The target is a phage tail terminator family protein from Clostridium.

Target sequence: MVALEDINKSIVKQVKQGLINTAYNAVGFSSTDIKEEIIRPCFYVEFFKNKTGKFNASNKERKLTTKLYYFALNPNKYKLELMEIQDLLEGTFLEGLKINDNFIINIDDGIEFDIDKQNGFLTATFDLYTIEEIPQDESIPYMDNLQIN

Starting binder sequence: GEEEEEEEEFQKRIANNLKIILSEEKEVISVDFKDGKVIKKYKDDGEDKELIVDLKEKIADLIKDLDFDNSEELIKTYSKIVNIVLEAIKNQ

Folding the sequences together gives this model.
């Protein structure tokens, strides 16, 4: 079962891997809220609109809106930097988000990029859709109760 | 002047990023970075500890001649310095 923490770790790992052979290979990820002083350069991940529901008797579905921020090193001269990061992120997530060797979440609706000109940062917004097996909980005994009586 | 202010801000940004990266494994209280000298203050089993690494010979010329208006040069130099420091800390 895929937890939000596992999704977050996978995003961080995949972005870092996409940056290895680039000028951005040492840019870190902030874990603090962006309401504190903005750290530059920095990536930040935020999740919104975690919608869950039943897909069928054995599976649940989840739709998770993800926003990935990049804060430019130079907040006053960022055009080239943000264009390069946009190109890198497009390539990084072209085949979706790899959770592990056997599980890839596709980004079927694409990635929406936006630049905040006032504050010098790029956002990449995308939806992650999963279908996951409902965990069997040994504490849910209604099938077992038929045996007792 | 203005050039000194840009250099100080650049070094502060390096220190901030180092703190983020190093905090992934242990509680880091602060990271200071100036003229190739790194001072990391952290907690280990509740005790305050300090690591000092002097990389002036490797780093000073990278910062001194940096063109702060050249975005491509700026981010490349930033990453190079962060990696030099991280490698030095790992080898401690």
């Amino acid at each position: 079962m895929v937890a939000l923490e596992d999704i977050n770790k996978s995003i961080v790992k995949q972005v870092k891997q996409g940056l290895i052979n680039t000028a951005y290979n040492a840019v870190g990820f902030s874990s603090t809220d962006i309401k504190e002083e903005i750290i530059r350069p920095c990536f930040y991940v935020e999740f919104f609109k975690n919608k869950t529901g039943k897909f069928n008797a054995s599976n649940k579905e989840r739709k998770l809106t993800t926003k990935l921020y990049y804060f430019a090193l130079n907040p006053n001269k960022y055009k080239l930097e943000l264009m390069e990061i946009q190109d890198l992120l497009e390539g990084t997530f072209l085949e979706g988000l790899k959770i592990n060797d056997n599980f890839i979440i596709n980004i079927d609706d694409g990635i929406e990029f936006d630049i905040d000109k006032q504050n010098g940062f790029l956002t990449a917004t995308f939806d992650l859709y999963t279908i996951e097996e409902i965990p069997q909980d040994e504490s849910i005994p209604y099938m077992d109760n038929l045996q007792i009586n | 002047g203005e050039e000194e202010e840009e250099e100080e801000e650049f070094q502060k940004r390096i220190a901030n990023n180092l703190k983020i990266i190093l905090s992934e494994e242990k509680e880091v209280i602060s990271v200071d970075f100036k003229d190739g000298k790194v001072i990391k203050k952290y907690k280990d089993d509740g005790e305050d500890k300090e690591l000092i690494v002097d990389l002036k010979e490797k780093i000073a010329d990278l910062i001194k001649d940096l063109d702060f208006d050249n975005s491509e040069e700026l981010i490349k130099t930033y990453s190079k310095i962060v990696n030099i420091v991280l490698e030095a800390i790992k080898n401690q």

All structures, and all verdicts on whether binding rises, falls or holds, are computed rather than measured.

Should the starting binder, the initial reference, acquire p.Val53Lys, recognition of the target is predicted to deteriorate sharply. Val53, on the binder's third strand, makes no lasting target contact, yet the mutant has no reliable binding mode. The contacts offer no explanation, although a charge replacing a hydrophobic side chain may disturb the binder's fold.

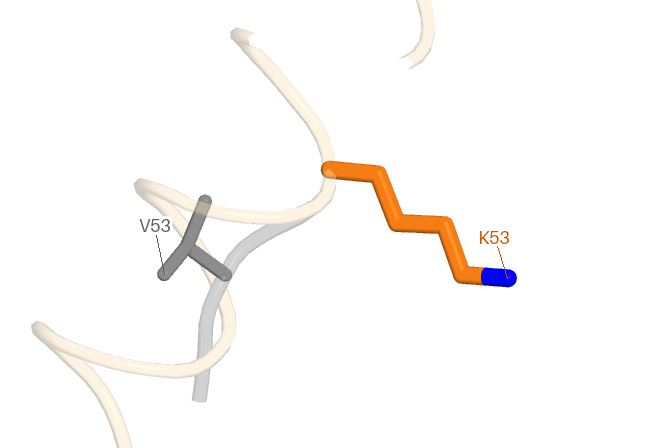
The p.Val53Lys mutant overlaid on the reference pose, with the old side chain gray and the new orange; target residues, blue in close-ups, are too distant to appear. In every panel, a dashed line is a polar contact in that particular model; the text goes by what most predictions agree on, which may be fewer bonds.

The expected effect of p.Lys40Phe on affinity is negligible. Neither side chain engages the target from this site on the second strand. Elsewhere, binder Asn17 trades a hydrogen bond to the backbone of target Ala26 for one to Pro41. The reference stands.

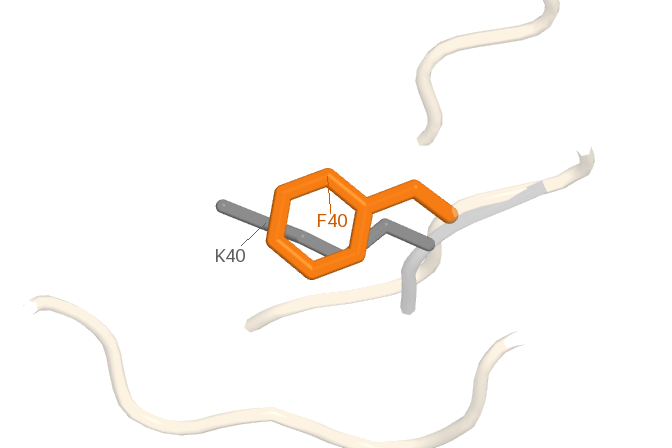
The site of p.Lys40Phe, with no target residue near enough to draw.

As a variant of the reference, p.Lys12Arg is modelled as an equally effective binder and is not retained. Both residues reach from the first helix to form a salt bridge with target Glu37, suggesting that either positively charged group serves.

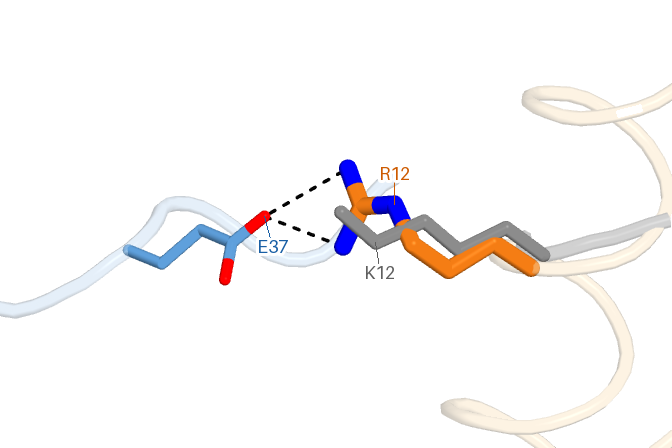
Mutation p.Lys12Arg beside target Glu37.

In predicted binding, the p.Val82Ala mutant falls far below the reference. Val82, on the binder's third helix, rests against target Ala26; with alanine, no credible complex emerges. A partner as small as Ala26 probably needs valine's extra methyl groups to meet it.

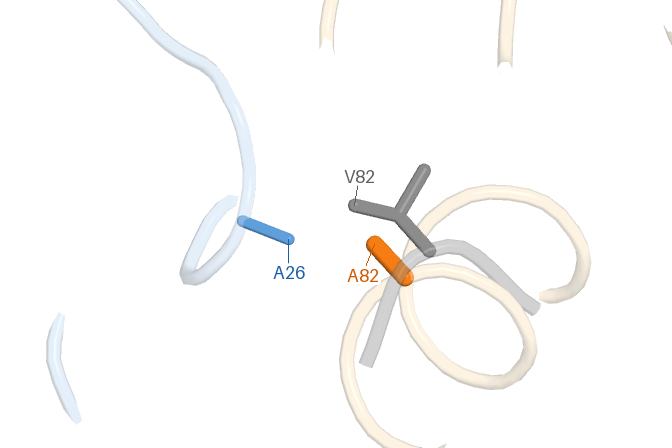
Mutation p.Val82Ala beside target Ala26.

Should p.Arg13Gln + p.Lys19Phe + p.Ser79Asn be introduced, recognition is expected to improve, and this mutant becomes the reference. On the binder's first helix, Arg13 lies against target Arg40 and Leu73 and hydrogen-bonds to the Leu73 backbone, whereas Gln13 bonds to the backbone of both. Position 19 has no persistent contact in either form. On the third helix, Ser79 bonds to the backbone of target Ala23; Asn79 instead packs against Ala23 and bonds to the Asn25 side chain and the Asn25 and Ala26 backbone. Binder Ile20 and Ile21 also gain contact with target Gly28, and binder Ile75 with target Glu81. Amides can both donate and accept hydrogen bonds, which plausibly suits exposed backbone, but no single mutation can be credited.

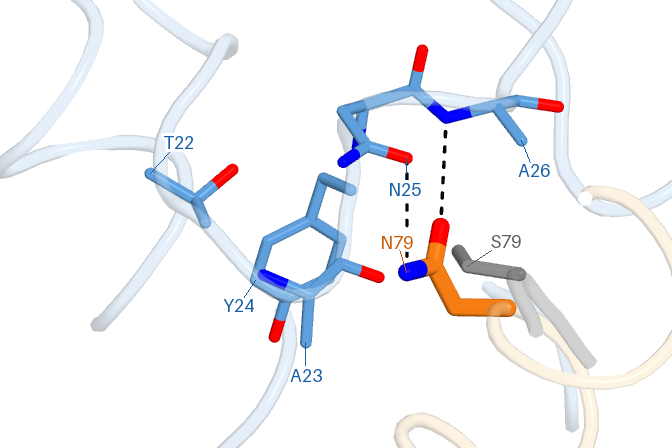
Mutation p.Ser79Asn with target Thr22, Ala23, Tyr24, Asn25 and Ala26.

The computed effect of p.Tyr78Arg on affinity is severely detrimental. The tyrosine, on the third helix, lies against target Pro41 and Leu73, while the arginine mutant cannot be placed with confidence. A flexible, charged side chain is presumably a poor cover for this nonpolar patch.

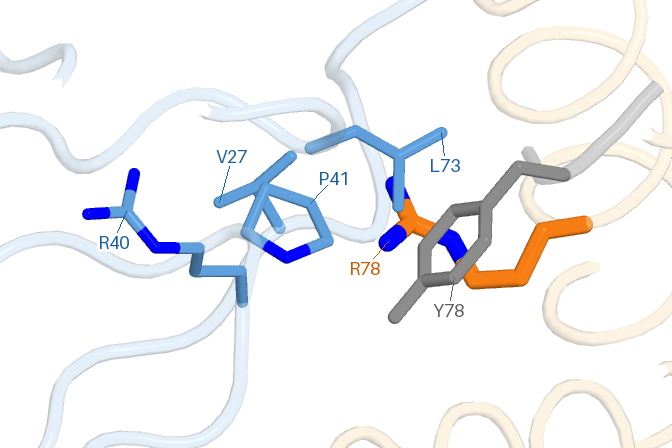
Mutation p.Tyr78Arg with target Val27, Arg40, Pro41 and Leu73.

Relative to the reference, p.Ile20Trp is predicted to be a far weaker binder. Isoleucine on the first helix fits against target Gly28 and Ile39, and tryptophan leaves the bound arrangement uncertain. The indole is probably too large for a site so near the target's main chain.

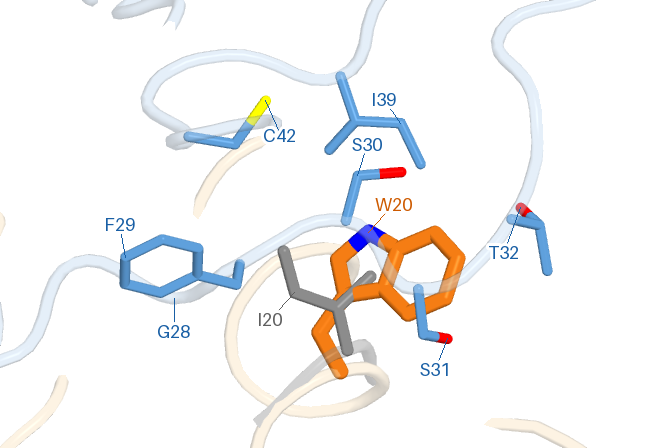
Mutation p.Ile20Trp among target residues including Gly28, Phe29, Ser30 and Ile39.

The p.Tyr78Phe mutant outperforms the reference in modelled binding and replaces it. The ring keeps its contacts with target Pro41 and Leu73, so the hydroxyl appears dispensable and may be costly to bury. Meanwhile, binder Asn17 shifts a backbone bond from target Ala26 to Pro41, and binder Asn79 loses its bond to the side chain of target Asn25.

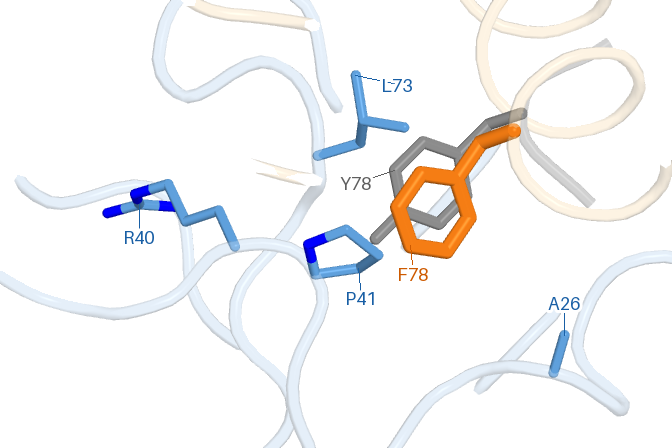
Mutation p.Tyr78Phe with target Ala26, Arg40, Pro41 and Leu73.

Should p.Leu74Phe be made, predicted recognition continues essentially unaltered. Leucine on the third helix touches target Leu73, and phenylalanine reaches Asn74 as well. Hydrogen bonds from binder Asn17 and Asn79 rearrange, and binder Gln13 loses its packing against target Arg40. The wider contact brings no net gain, and leucine stays.

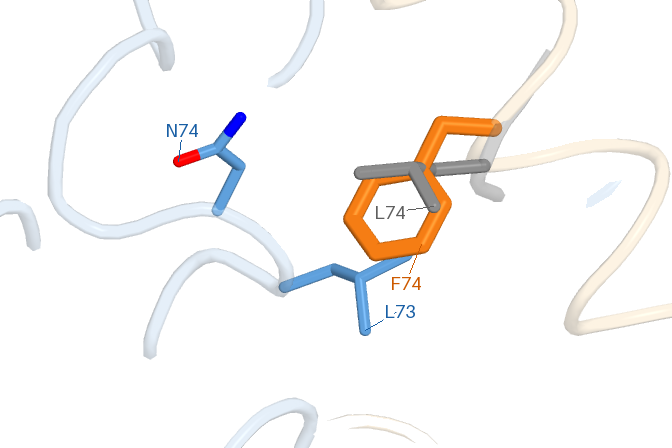
Mutation p.Leu74Phe beside target Leu73 and Asn74.

The predicted effect of p.Gly1Ser on affinity is beneficial, and the mutation is carried forward. Neither residue, at the binder's amino terminus, holds any contact with the target. Binder Asn17 returns from the backbone of target Pro41 to that of Ala26, but this exchange accompanies varied outcomes, and the contacts leave the gain unexplained.

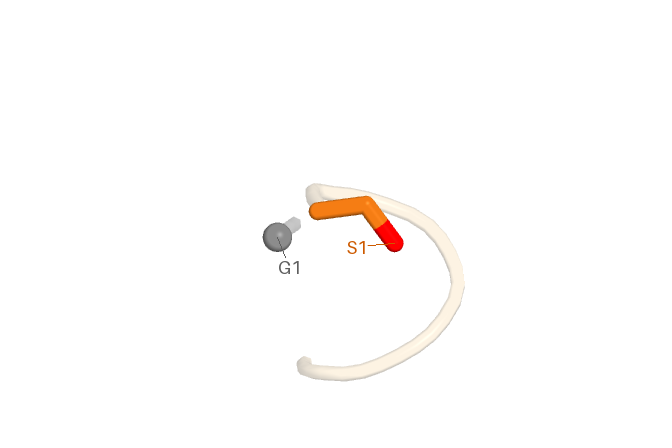
The site of p.Gly1Ser, with no target residue within drawing range.

As a variant of this new reference, p.Asn79Ile is computed to be a weaker binder. Isoleucine packs against target Ala23 and Ala26 but gives up asparagine's hydrogen bonds to the Asn25 and Ala26 backbone. Nearby, binder Ile75 leaves target Ala23 for Pro41 and Leu73. Added nonpolar contact apparently does not repay the loss of polar pairing.

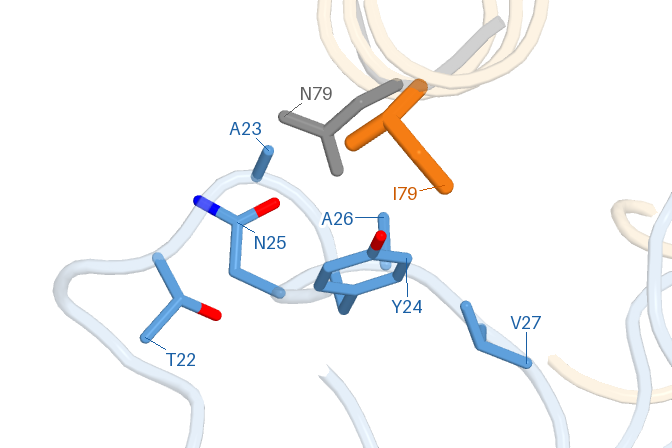
Mutation p.Asn79Ile along the target segment from Thr22 to Val27.

The p.Phe78Leu mutant is expected to underperform the reference in binding. Leucine still meets target Pro41 but no longer reaches Leu73, although binder Ile75 picks up that contact. Hydrophobicity alone seems insufficient: the breadth of an aromatic ring probably lets it span the patch.

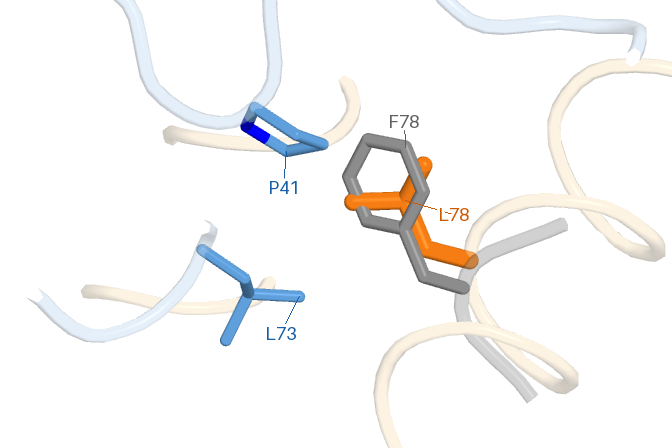
Mutation p.Phe78Leu beside target Pro41 and Leu73.

Should p.Gln13Lys + p.Asn17Asp + p.Val82Ala be made, recognition is predicted to deteriorate greatly. In the reference, binder Gln13 bonds to the target backbone at Arg40 and Leu73, and its helix neighbour Asn17 does so at Ala26 and Gly28, while binder Val82 touches Ala26. The mutant yields no dependable complex. Aspartate cannot donate hydrogen bonds as asparagine does, but p.Val82Ala is already very damaging alone, so the share of the other mutations is unknown.

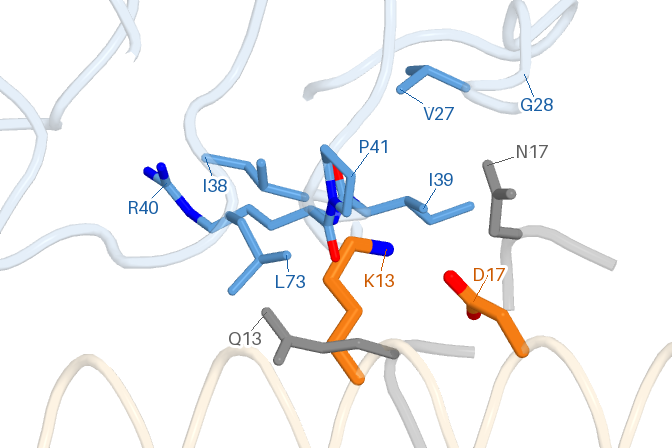
Mutations p.Gln13Lys + p.Asn17Asp overlaid on the reference pose, with target residues including Gly28, Arg40, Pro41 and Leu73.

No appreciable effect on affinity is expected from p.Ile20Val. Isoleucine now covers target Gly28, Phe29, Ser30 and Ile39, whereas valine keeps only Gly28 and Phe29, and binder Asn79 regains its bond to the target Asn25 side chain. The longer reach appears unnecessary, though the reference keeps isoleucine.

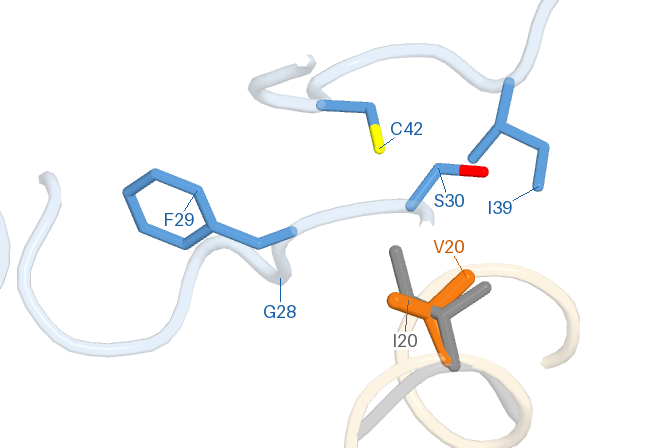
Mutation p.Ile20Val with target Gly28, Phe29, Ser30, Ile39 and Cys42.

Compared with the reference, p.Ser71Asn is predicted to bind about equally well and is not adopted. Serine on the third helix only grazes target Lys77 and Glu81. Asparagine packs against Lys77 and hydrogen-bonds to its backbone and to Glu81. These bonds may do little more than replace bonds to water.

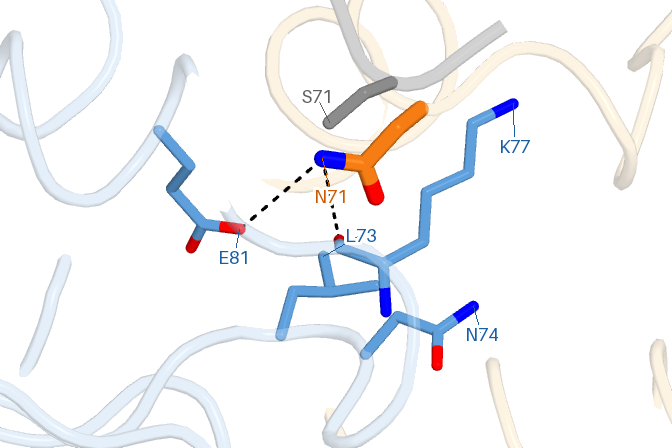
Mutation p.Ser71Asn with target Leu73, Asn74, Lys77 and Glu81.

The p.Asn16Ile + p.Asn17Ile + p.Phe68Gln mutant trails the reference by a wide margin in computed binding. Beforehand, Asn16 on the binder's first helix leans on target Ile39, binder Asn17 bonds to the target backbone at Ala26 and Gly28, and Phe68 in a binder loop brushes target Asn74. Afterwards, no binding mode is well defined. Loss of the Asn17 amide is a plausible cause, but it is not tested in isolation.

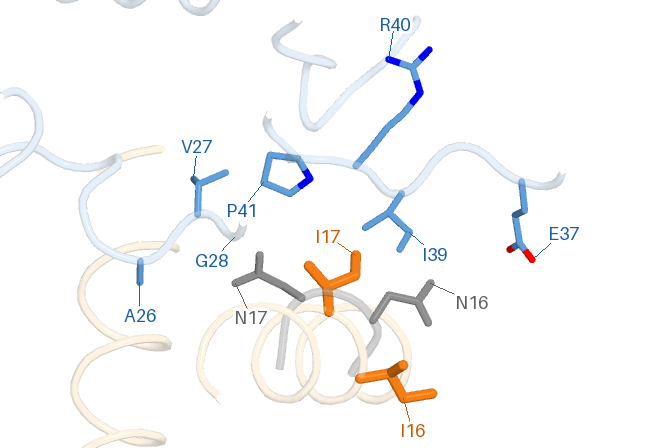
Mutations p.Asn16Ile + p.Asn17Ile overlaid on the reference pose, with target residues including Ala26, Gly28, Ile39 and Pro41.

Should p.Gln13Phe be introduced, modelled recognition deteriorates severely. Phenylalanine lies against target Arg40 and Leu73 but cannot reproduce glutamine's hydrogen bonds to their backbone. Since the original arginine also bonds to the backbone here, the position appears to need a donor more than a nonpolar surface.

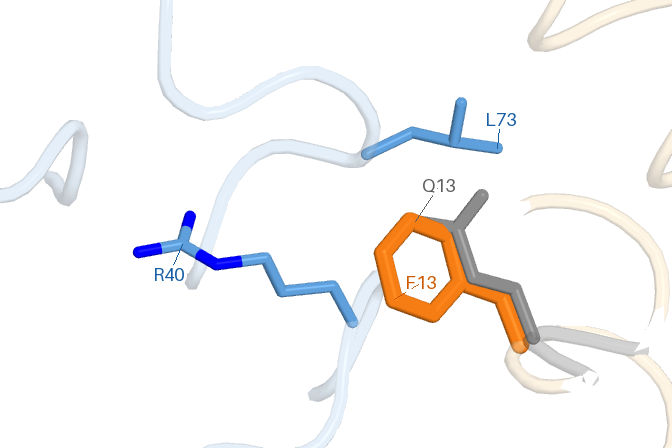
Mutation p.Gln13Phe beside target Arg40 and Leu73.

The predicted binding of the p.Ile20Asn mutant parallels that of the reference, which is kept. Like valine, asparagine retains target Gly28 and Phe29 while releasing Ser30 and Ile39. Binder Asn17 gains contact with target Val27, and binder Asn79 a bond to the target Asn25 side chain. Taken with valine and tryptophan, this suggests that size matters more than polarity at position 20.

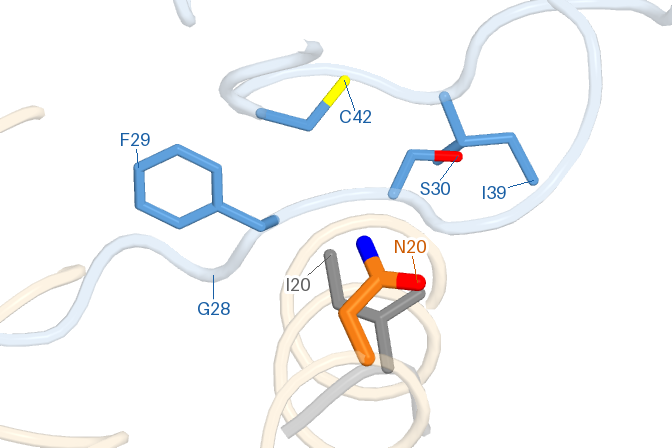
Mutation p.Ile20Asn with target Gly28, Phe29, Ser30, Ile39 and Cys42.

The best design overall carries p.Gly1Ser + p.Arg13Gln + p.Lys19Phe + p.Tyr78Phe + p.Ser79Asn. It is predicted to bind far better than the starting design, through a confidently modelled interface.

Final binder sequence: SEEEEEEEEFQKQIANNLFIILSEEKEVISVDFKDGKVIKKYKDDGEDKELIVDLKEKIADLIKDLDFDNSEELIKTFNKIVNIVLEAIKNQ

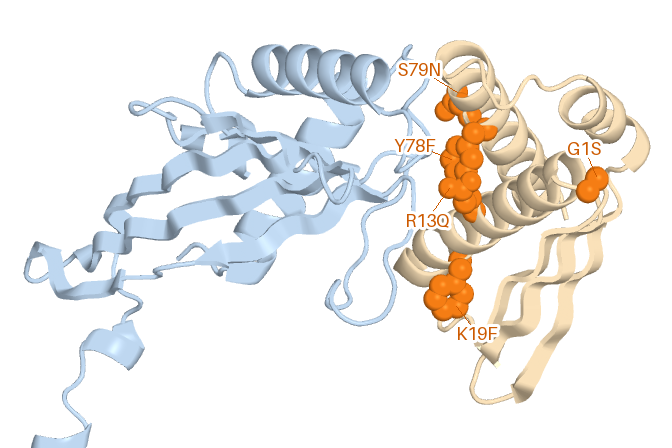
The final complex, with the target pale blue, the binder pale orange and side chains that differ from the start as orange spheres.

The predictions favor a binder whose first and third helices offer hydrogen bonds to the backbone of the target's loops. Amides fill this role: Gln13 facing target Arg40 and Leu73, Asn79 facing target Asn25 and Ala26, and, on less direct evidence, Asn17 facing target Ala26 and Gly28. Alongside these, they favor an aromatic ring at binder position 78, preferably phenylalanine, across target Pro41 and Leu73, and valine at 82 against target Ala26.

Other binder positions allow more freedom. Lysine or arginine at 12 pairs with target Glu37, a modestly sized residue at 20 fits over target Gly28 and Phe29, and extra contacts from 71 or 74 bring no computed advantage. The predictions argue against nonpolar replacements at 13 and 79, a charged or smaller side chain at 78, great bulk at 20, truncation at 82, and lysine at 53, even though that position lies away from the target.